Client: My target is WDR5A, a plant component of the COMPASS-like H3K4 histone methylase: MAAPVADDASASPGYVLRSTLEGHRRAVSTVKFSPDGRLLASASADKLLRVWSSSDLTPVAELEGHGEGVSDLSFSPDGRLLASASDDRTVRIWDLAVGGGARLVKTLTGHTNYAFCVSFSPHGNVLASGSFDETVRVWEVRSGKCLRVLPAHSEPVTAVDFDREGDMIVSGSYDGLCRVWDSATGHCVKTLIDDESPPVSFAKFSPNGKFILAATLDSTLLESF

My starting binder is a nanobody: QVQLVESGGGSVQPGGSLRLSCVVSGYTPSIESMGWFRQVPGKGLEWVSGIVRKIGYAYYADSVKGRFTISQDNAKNTVYLQMNSLKPEDTAMYYCAASEDKLLGIDLIDYWGKGTQVTVSS

How does it sit on the target?

Consultant: All structures and binding changes here are computed rather than measured. Numbering is sequential along each chain, not by an antibody scheme.

In the binder's CDR3 loop, K102 forms a salt bridge with target D87, lies against Y114, F116 and F132, and makes a backbone hydrogen bond to Y174. Binder L103 nestles against target F116, T158, Y174 and S201, while binder I106 and D107 hydrogen-bond to target L217 and S219, respectively. In CDR2, V52 and I55 cover target F132, and Y57 and Y59 meet target Y174.

Client: Is the variant with Y to T at position 57 and K to L at position 102 a weaker or stronger partner?

Consultant: Far weaker, by prediction. Threonine lacks the ring that binder Y57 lays against target P156 and Y174, and leucine cannot form a salt bridge with target D87. Either loss could matter, but the variant has no reliable placement to inspect.

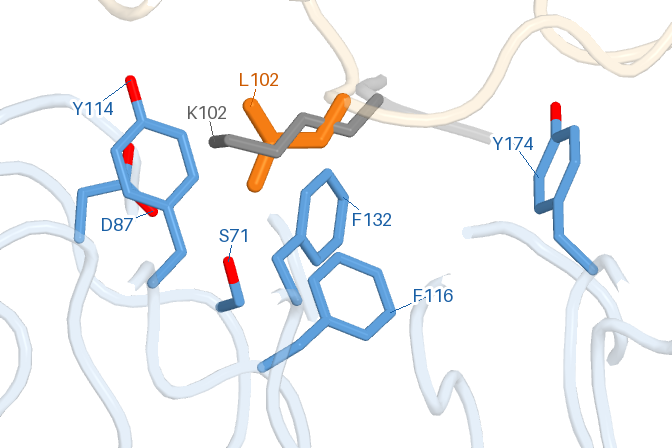
K to L at position 102, with the old side chain gray, the new one orange and target residues, including D87 and F132, blue. Dashes in these pictures mark polar contacts in a single prediction; the discussion ignores those that don't recur across predictions.

Client: How would binding shift with Y to F at position 57 and K to L at position 102?

Consultant: It is predicted to weaken sharply, again with an uncertain placement. Keeping a ring at 57 does not rescue the pair, which casts suspicion on the shared loss of lysine.

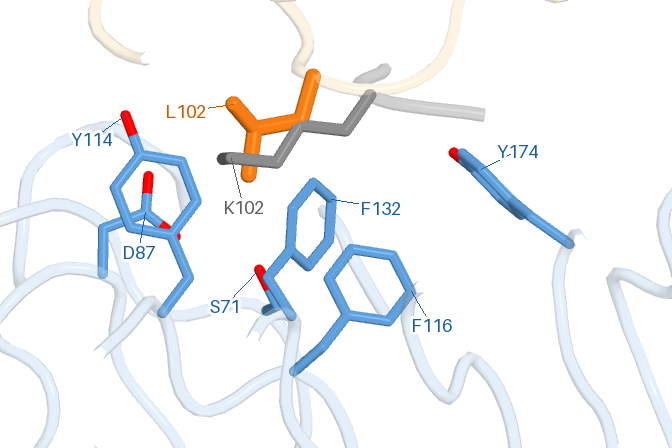
K to L at position 102, with target D87, Y114 and F116.

Client: Suppose I introduce K to R at position 102 and L to F at position 104. What happens?

Consultant: Predicted binding decreases, and the new contacts are unclear. Arginine keeps the charge, but its broader tip may fit poorly among the target's rings. Binder L104 only grazes target L217, though added bulk there could also contribute.

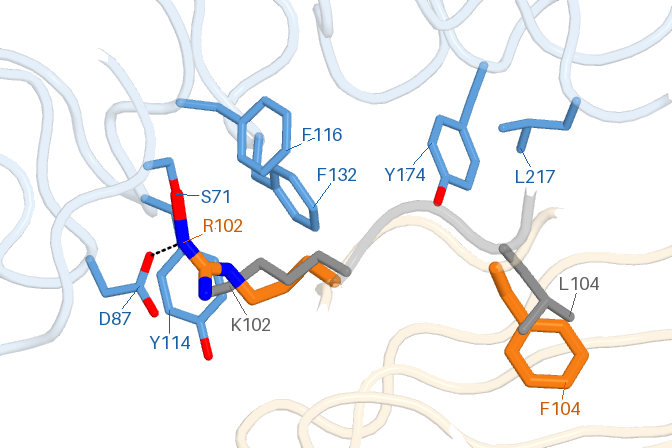
K to R at position 102 and L to F at position 104, with target D87 and L217.

Client: Can G to I at position 105 with I to L at position 106 out-bind the baseline, my best design so far?

Consultant: No, it is expected to tie. Binder 105 skims target L217 before and after, while 106 loses its backbone hydrogen bond to that residue. That bond may be dispensable, or its loss offset. The starting design remains the baseline.

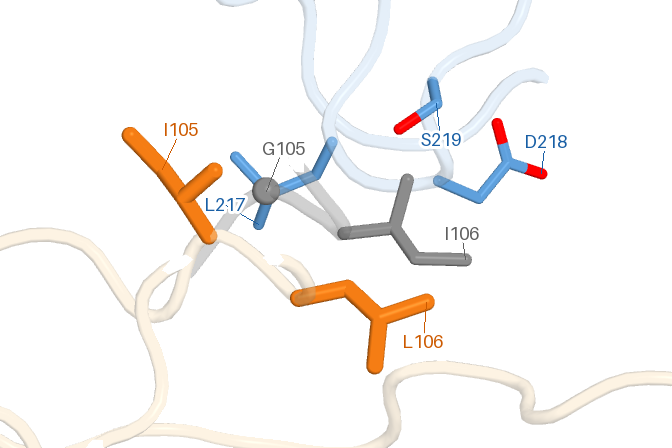
G to I at position 105 and I to L at position 106, with target L217, D218 and S219.

Client: Does Y to F at position 57 alone make a weaker or stronger partner?

Consultant: A far stronger one, the prediction says. Binder Y57 hydrogen-bonds to target E155 and rests on P156 and Y174. Phenylalanine drops the hydroxyl and its bond, and lies against all three. Burying a hydroxyl means stripping away water, and here that may cost more than the bond repays. This becomes the baseline.

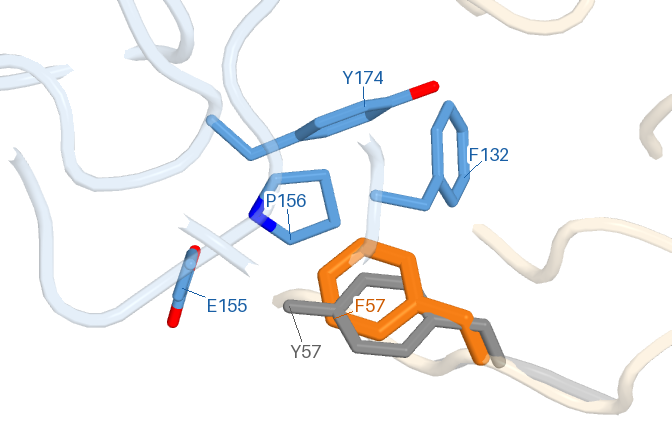
Y to F at position 57, with target E155, P156 and Y174.

Client: How would binding shift with V to I at position 52 and K to R at position 54?

Consultant: It is not expected to shift much, so neither mutation is kept. Binder 52 leans on target F132 either way. Position 54 goes from brushing target Y114 to forming salt bridges with E68 and D87. Such bridges can yield little when water competes for the charges, which may apply here.

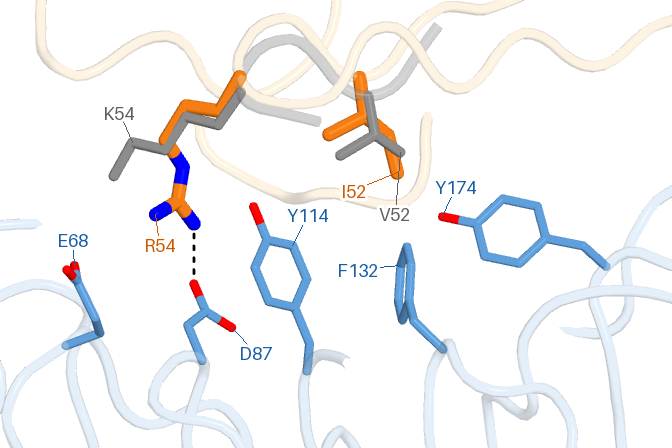
V to I at position 52 and K to R at position 54, with target E68, D87 and F132.

Client: What happens if I introduce E to V at position 32 and K to L at position 54?

Consultant: Computed binding falls steeply. Valine removes binder E32's negative charge near the similarly charged target D87, but finds no lasting contact. Binder L54, like the lysine, only brushes target Y114. Relieving repulsion ought to help, so the contacts do not explain this loss.

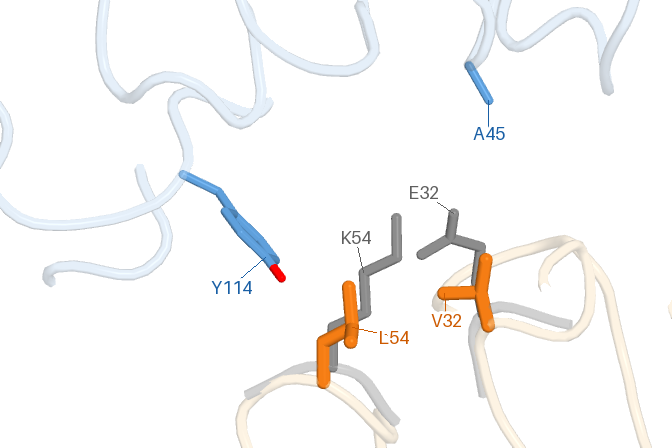
E to V at position 32 and K to L at position 54, with target A45 and Y114.

Client: Can E to R at position 32 with I to R at position 55 out-bind the baseline?

Consultant: No, it is predicted to fall far short, with no dependable binding geometry. Arginine at 32 might attract target D87, but the other mutation puts a charge where binder I55 covers target Y114 and F132. Spoiling that nonpolar contact could be responsible, as could losing E32.

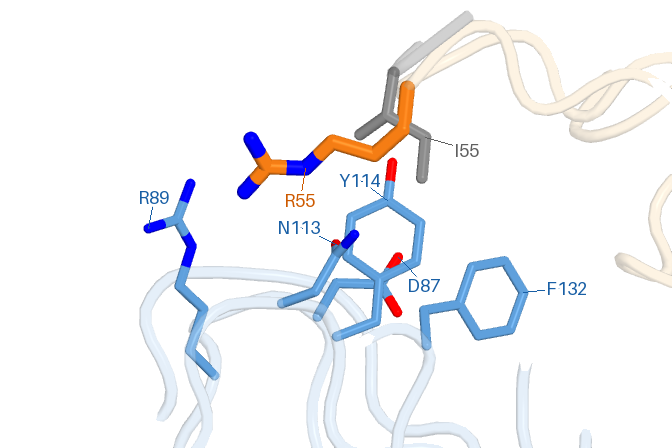
I to R at position 55, with target D87, Y114 and F132.

Client: Is the variant with E to L at position 100 and L to F at position 103 weaker or stronger?

Consultant: Neither, as modelled. Binder 100 stays against target A27. At 103, phenylalanine keeps target Y174, S201 and L217, but trades F116 for T158, P199 and V200. The pocket seems to accept a larger nonpolar group without a net gain for the pair. The baseline stands.

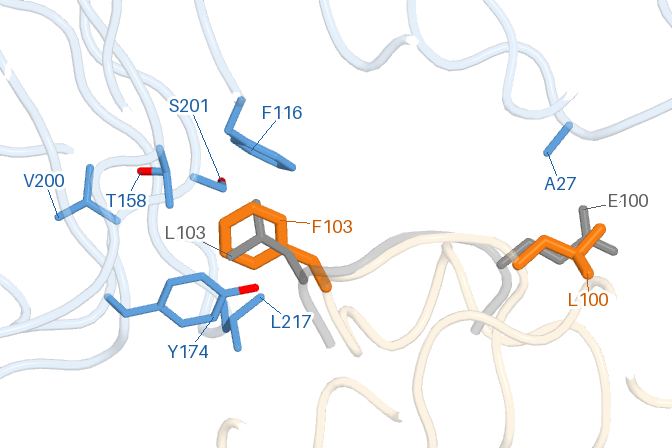
E to L at position 100 and L to F at position 103, with target A27, F116 and Y174.

Client: How would binding shift with G to I at position 105 and L to E at position 108?

Consultant: It is predicted to strengthen, and both mutations join the baseline. Where binder G105 only skims target L217, isoleucine settles against S201. Neither residue at 108 holds a persistent contact. The added packing may help, but I105 also appears in the earlier tie, so it cannot take sole credit.

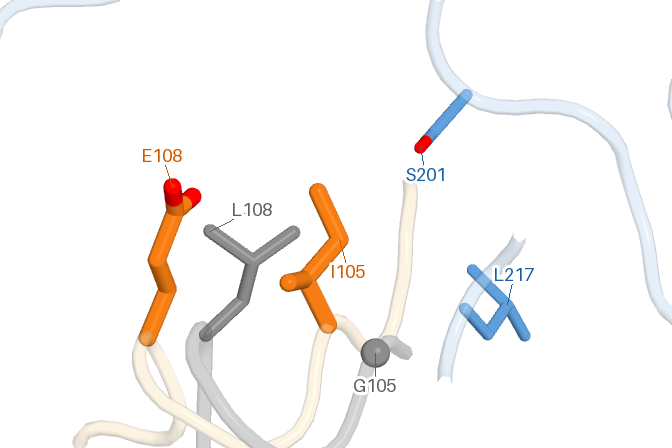
G to I at position 105 and L to E at position 108, with target S201 and L217.

Client: Say I introduce Y to F at position 59 and E to G at position 100. What happens?

Consultant: Modelled binding drops greatly. Binder 59 keeps target Y174 but shifts from P199 to P156, and G100 hardly reaches target A27. Binder W47 also loses target P198, and binder F57 loses target E155 and Y174. That suggests a wider rearrangement, which either mutation could cause.

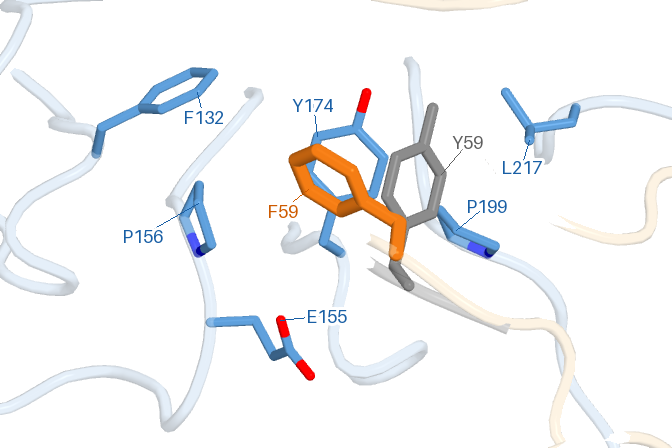
Y to F at position 59, with target P156, Y174 and P199.

Client: Can Y to H at position 59 with L to Y at position 103 beat the baseline?

Consultant: No, predicted binding is much weaker. Binder H59 keeps target Y174 but loses P199, while Y103 retains leucine's neighbours. Elsewhere, binder P29 loses its backbone hydrogen bond to target R26, and binder W47 leaves target P198 and L217. The smaller ring at 59 or a buried hydroxyl at 103 may unsettle the fit.

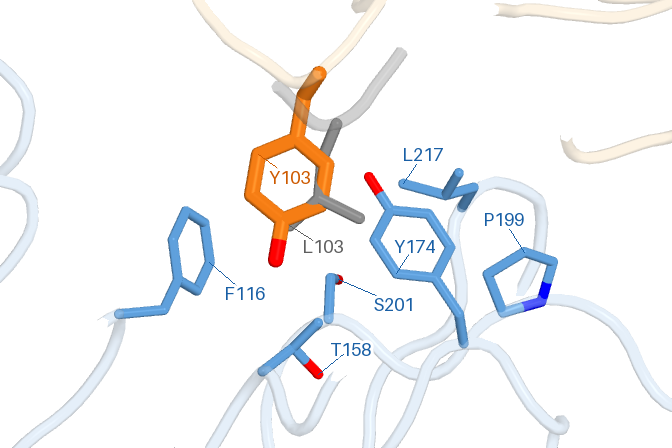
L to Y at position 103, with target F116, T158 and Y174.

Client: Do S to T at position 30 and L to I at position 104 make a weaker or stronger partner?

Consultant: A far weaker one is predicted, with no trustworthy placement. In the baseline, binder S30 only grazes target R26, as binder L104 does target L217. Such light contacts do not explain the loss, though both new side chains branch near the backbone and might alter loop shape.

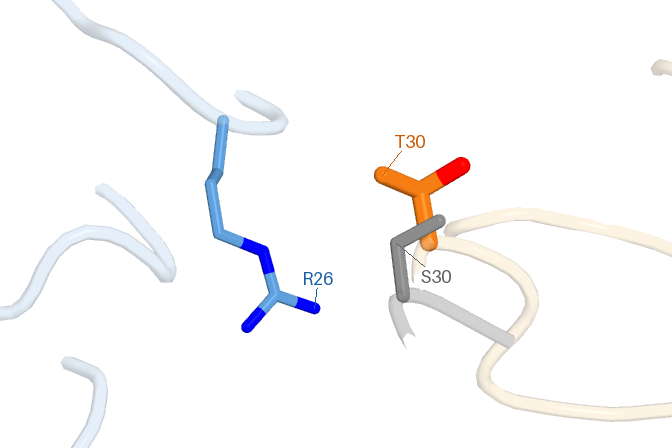
S to T at position 30, with target R26.

Client: How would binding shift with K to G at position 54 and D to G at position 101?

Consultant: It is expected to strengthen, making this the baseline. Binder 54 still brushes target Y114, and 101 gives up a faint contact with target F116. No new contact at either position explains the gain. Glycine may let one or both loops settle more comfortably.

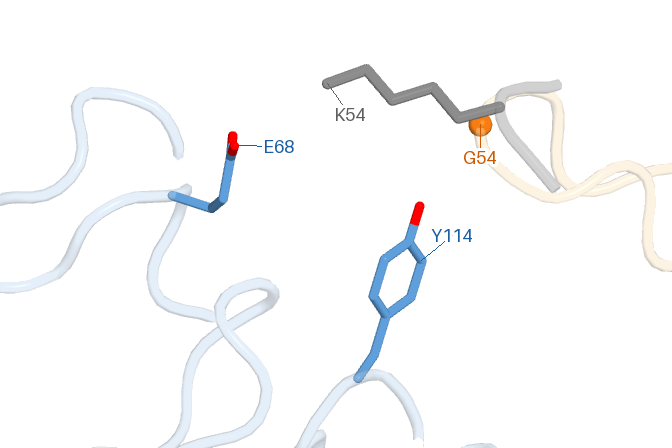
K to G at position 54, with target E68 and Y114.

Client: What happens if I introduce K to F at position 102?

Consultant: Predicted binding decreases sharply, and the variant cannot be placed reliably. A ring might seem suited to target Y114, F116 and F132, but lysine offers both a hydrocarbon stem for those rings and a charged tip for D87. The site appears to need that combination.

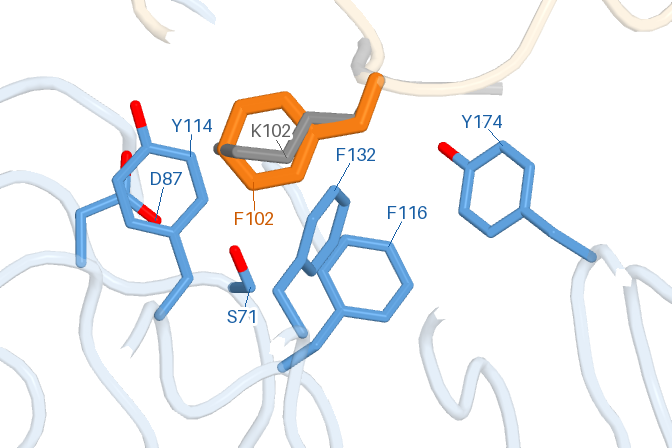
K to F at position 102, laid onto the earlier design's pose, with target D87, Y114 and F132.

Client: Can F to Y at position 57 with K to R at position 102 out-bind the baseline?

Consultant: No, it falls far short in the prediction, and its contacts are uncertain. Position 57 regains the hydroxyl disfavoured beside target E155, and arginine may crowd the site around target D87. Both arginine variants carry a second mutation, so its own cost is unresolved.

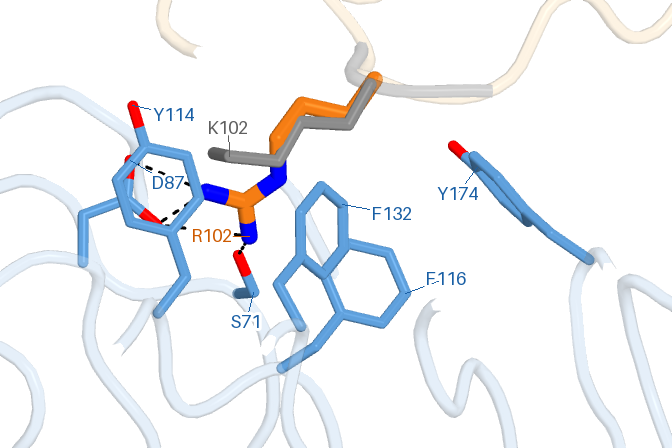
K to R at position 102, with target D87, F116 and F132.

Client: Is the variant with only K to L at position 102 weaker or stronger?

Consultant: Far weaker, as computed, with no clear seat on the target. Leucine is shorter, branched and uncharged, so it presumably cannot replace lysine's reach past the target's rings to D87. This mutation alone could account for the losses in the earlier pairs containing it.

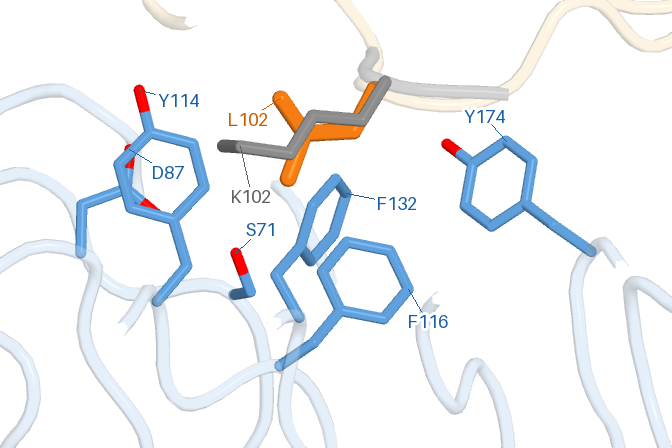
K to L at position 102, laid onto the earlier design's pose, with target D87, Y114 and F116.

Client: Which design is best overall?

Consultant: The one carrying K to G at position 54, Y to F at position 57, D to G at position 101, G to I at position 105 and L to E at position 108. It is predicted to bind far better than the start, with a confidently modelled interface.

Its sequence is: QVQLVESGGGSVQPGGSLRLSCVVSGYTPSIESMGWFRQVPGKGLEWVSGIVRGIGFAYYADSVKGRFTISQDNAKNTVYLQMNSLKPEDTAMYYCAASEGKLLIIDEIDYWGKGTQVTVSS

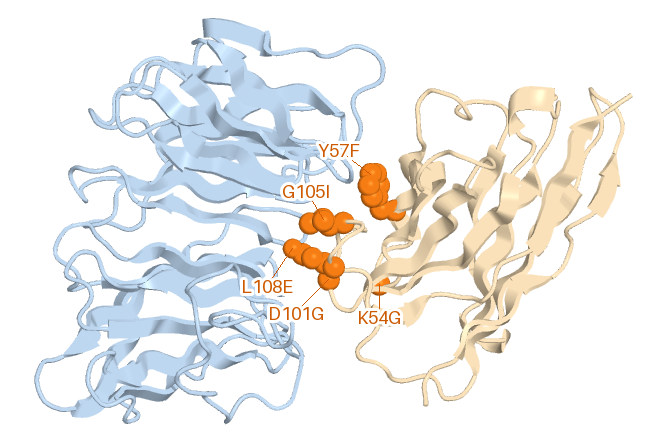
The final complex, with the target pale blue, the binder pale orange and side chains that differ from the start as orange spheres.

Client: What does this target want from a binder?

Consultant: The predictions favour lysine at binder 102, pairing with target D87 among Y114, F116 and F132. Around it they favour nonpolar packing: binder V52 and I55 over target F132, leucine or possibly phenylalanine at 103 beside target Y174, and phenylalanine over tyrosine at 57, against target E155, P156 and Y174. Binder W47 and Y59 extend that surface to target P199. At the binder's edges, I105 with E108, and G54 with G101, are favoured as pairs.

The predictions argue most clearly against uncharged replacements for K102. Mutations at binder 30, 32, 55, 59 and 104, or tyrosine at 103, also call for caution, though that evidence comes only from pairs. Extra salt bridges and seemingly conservative swaps are no guarantee of better predicted binding.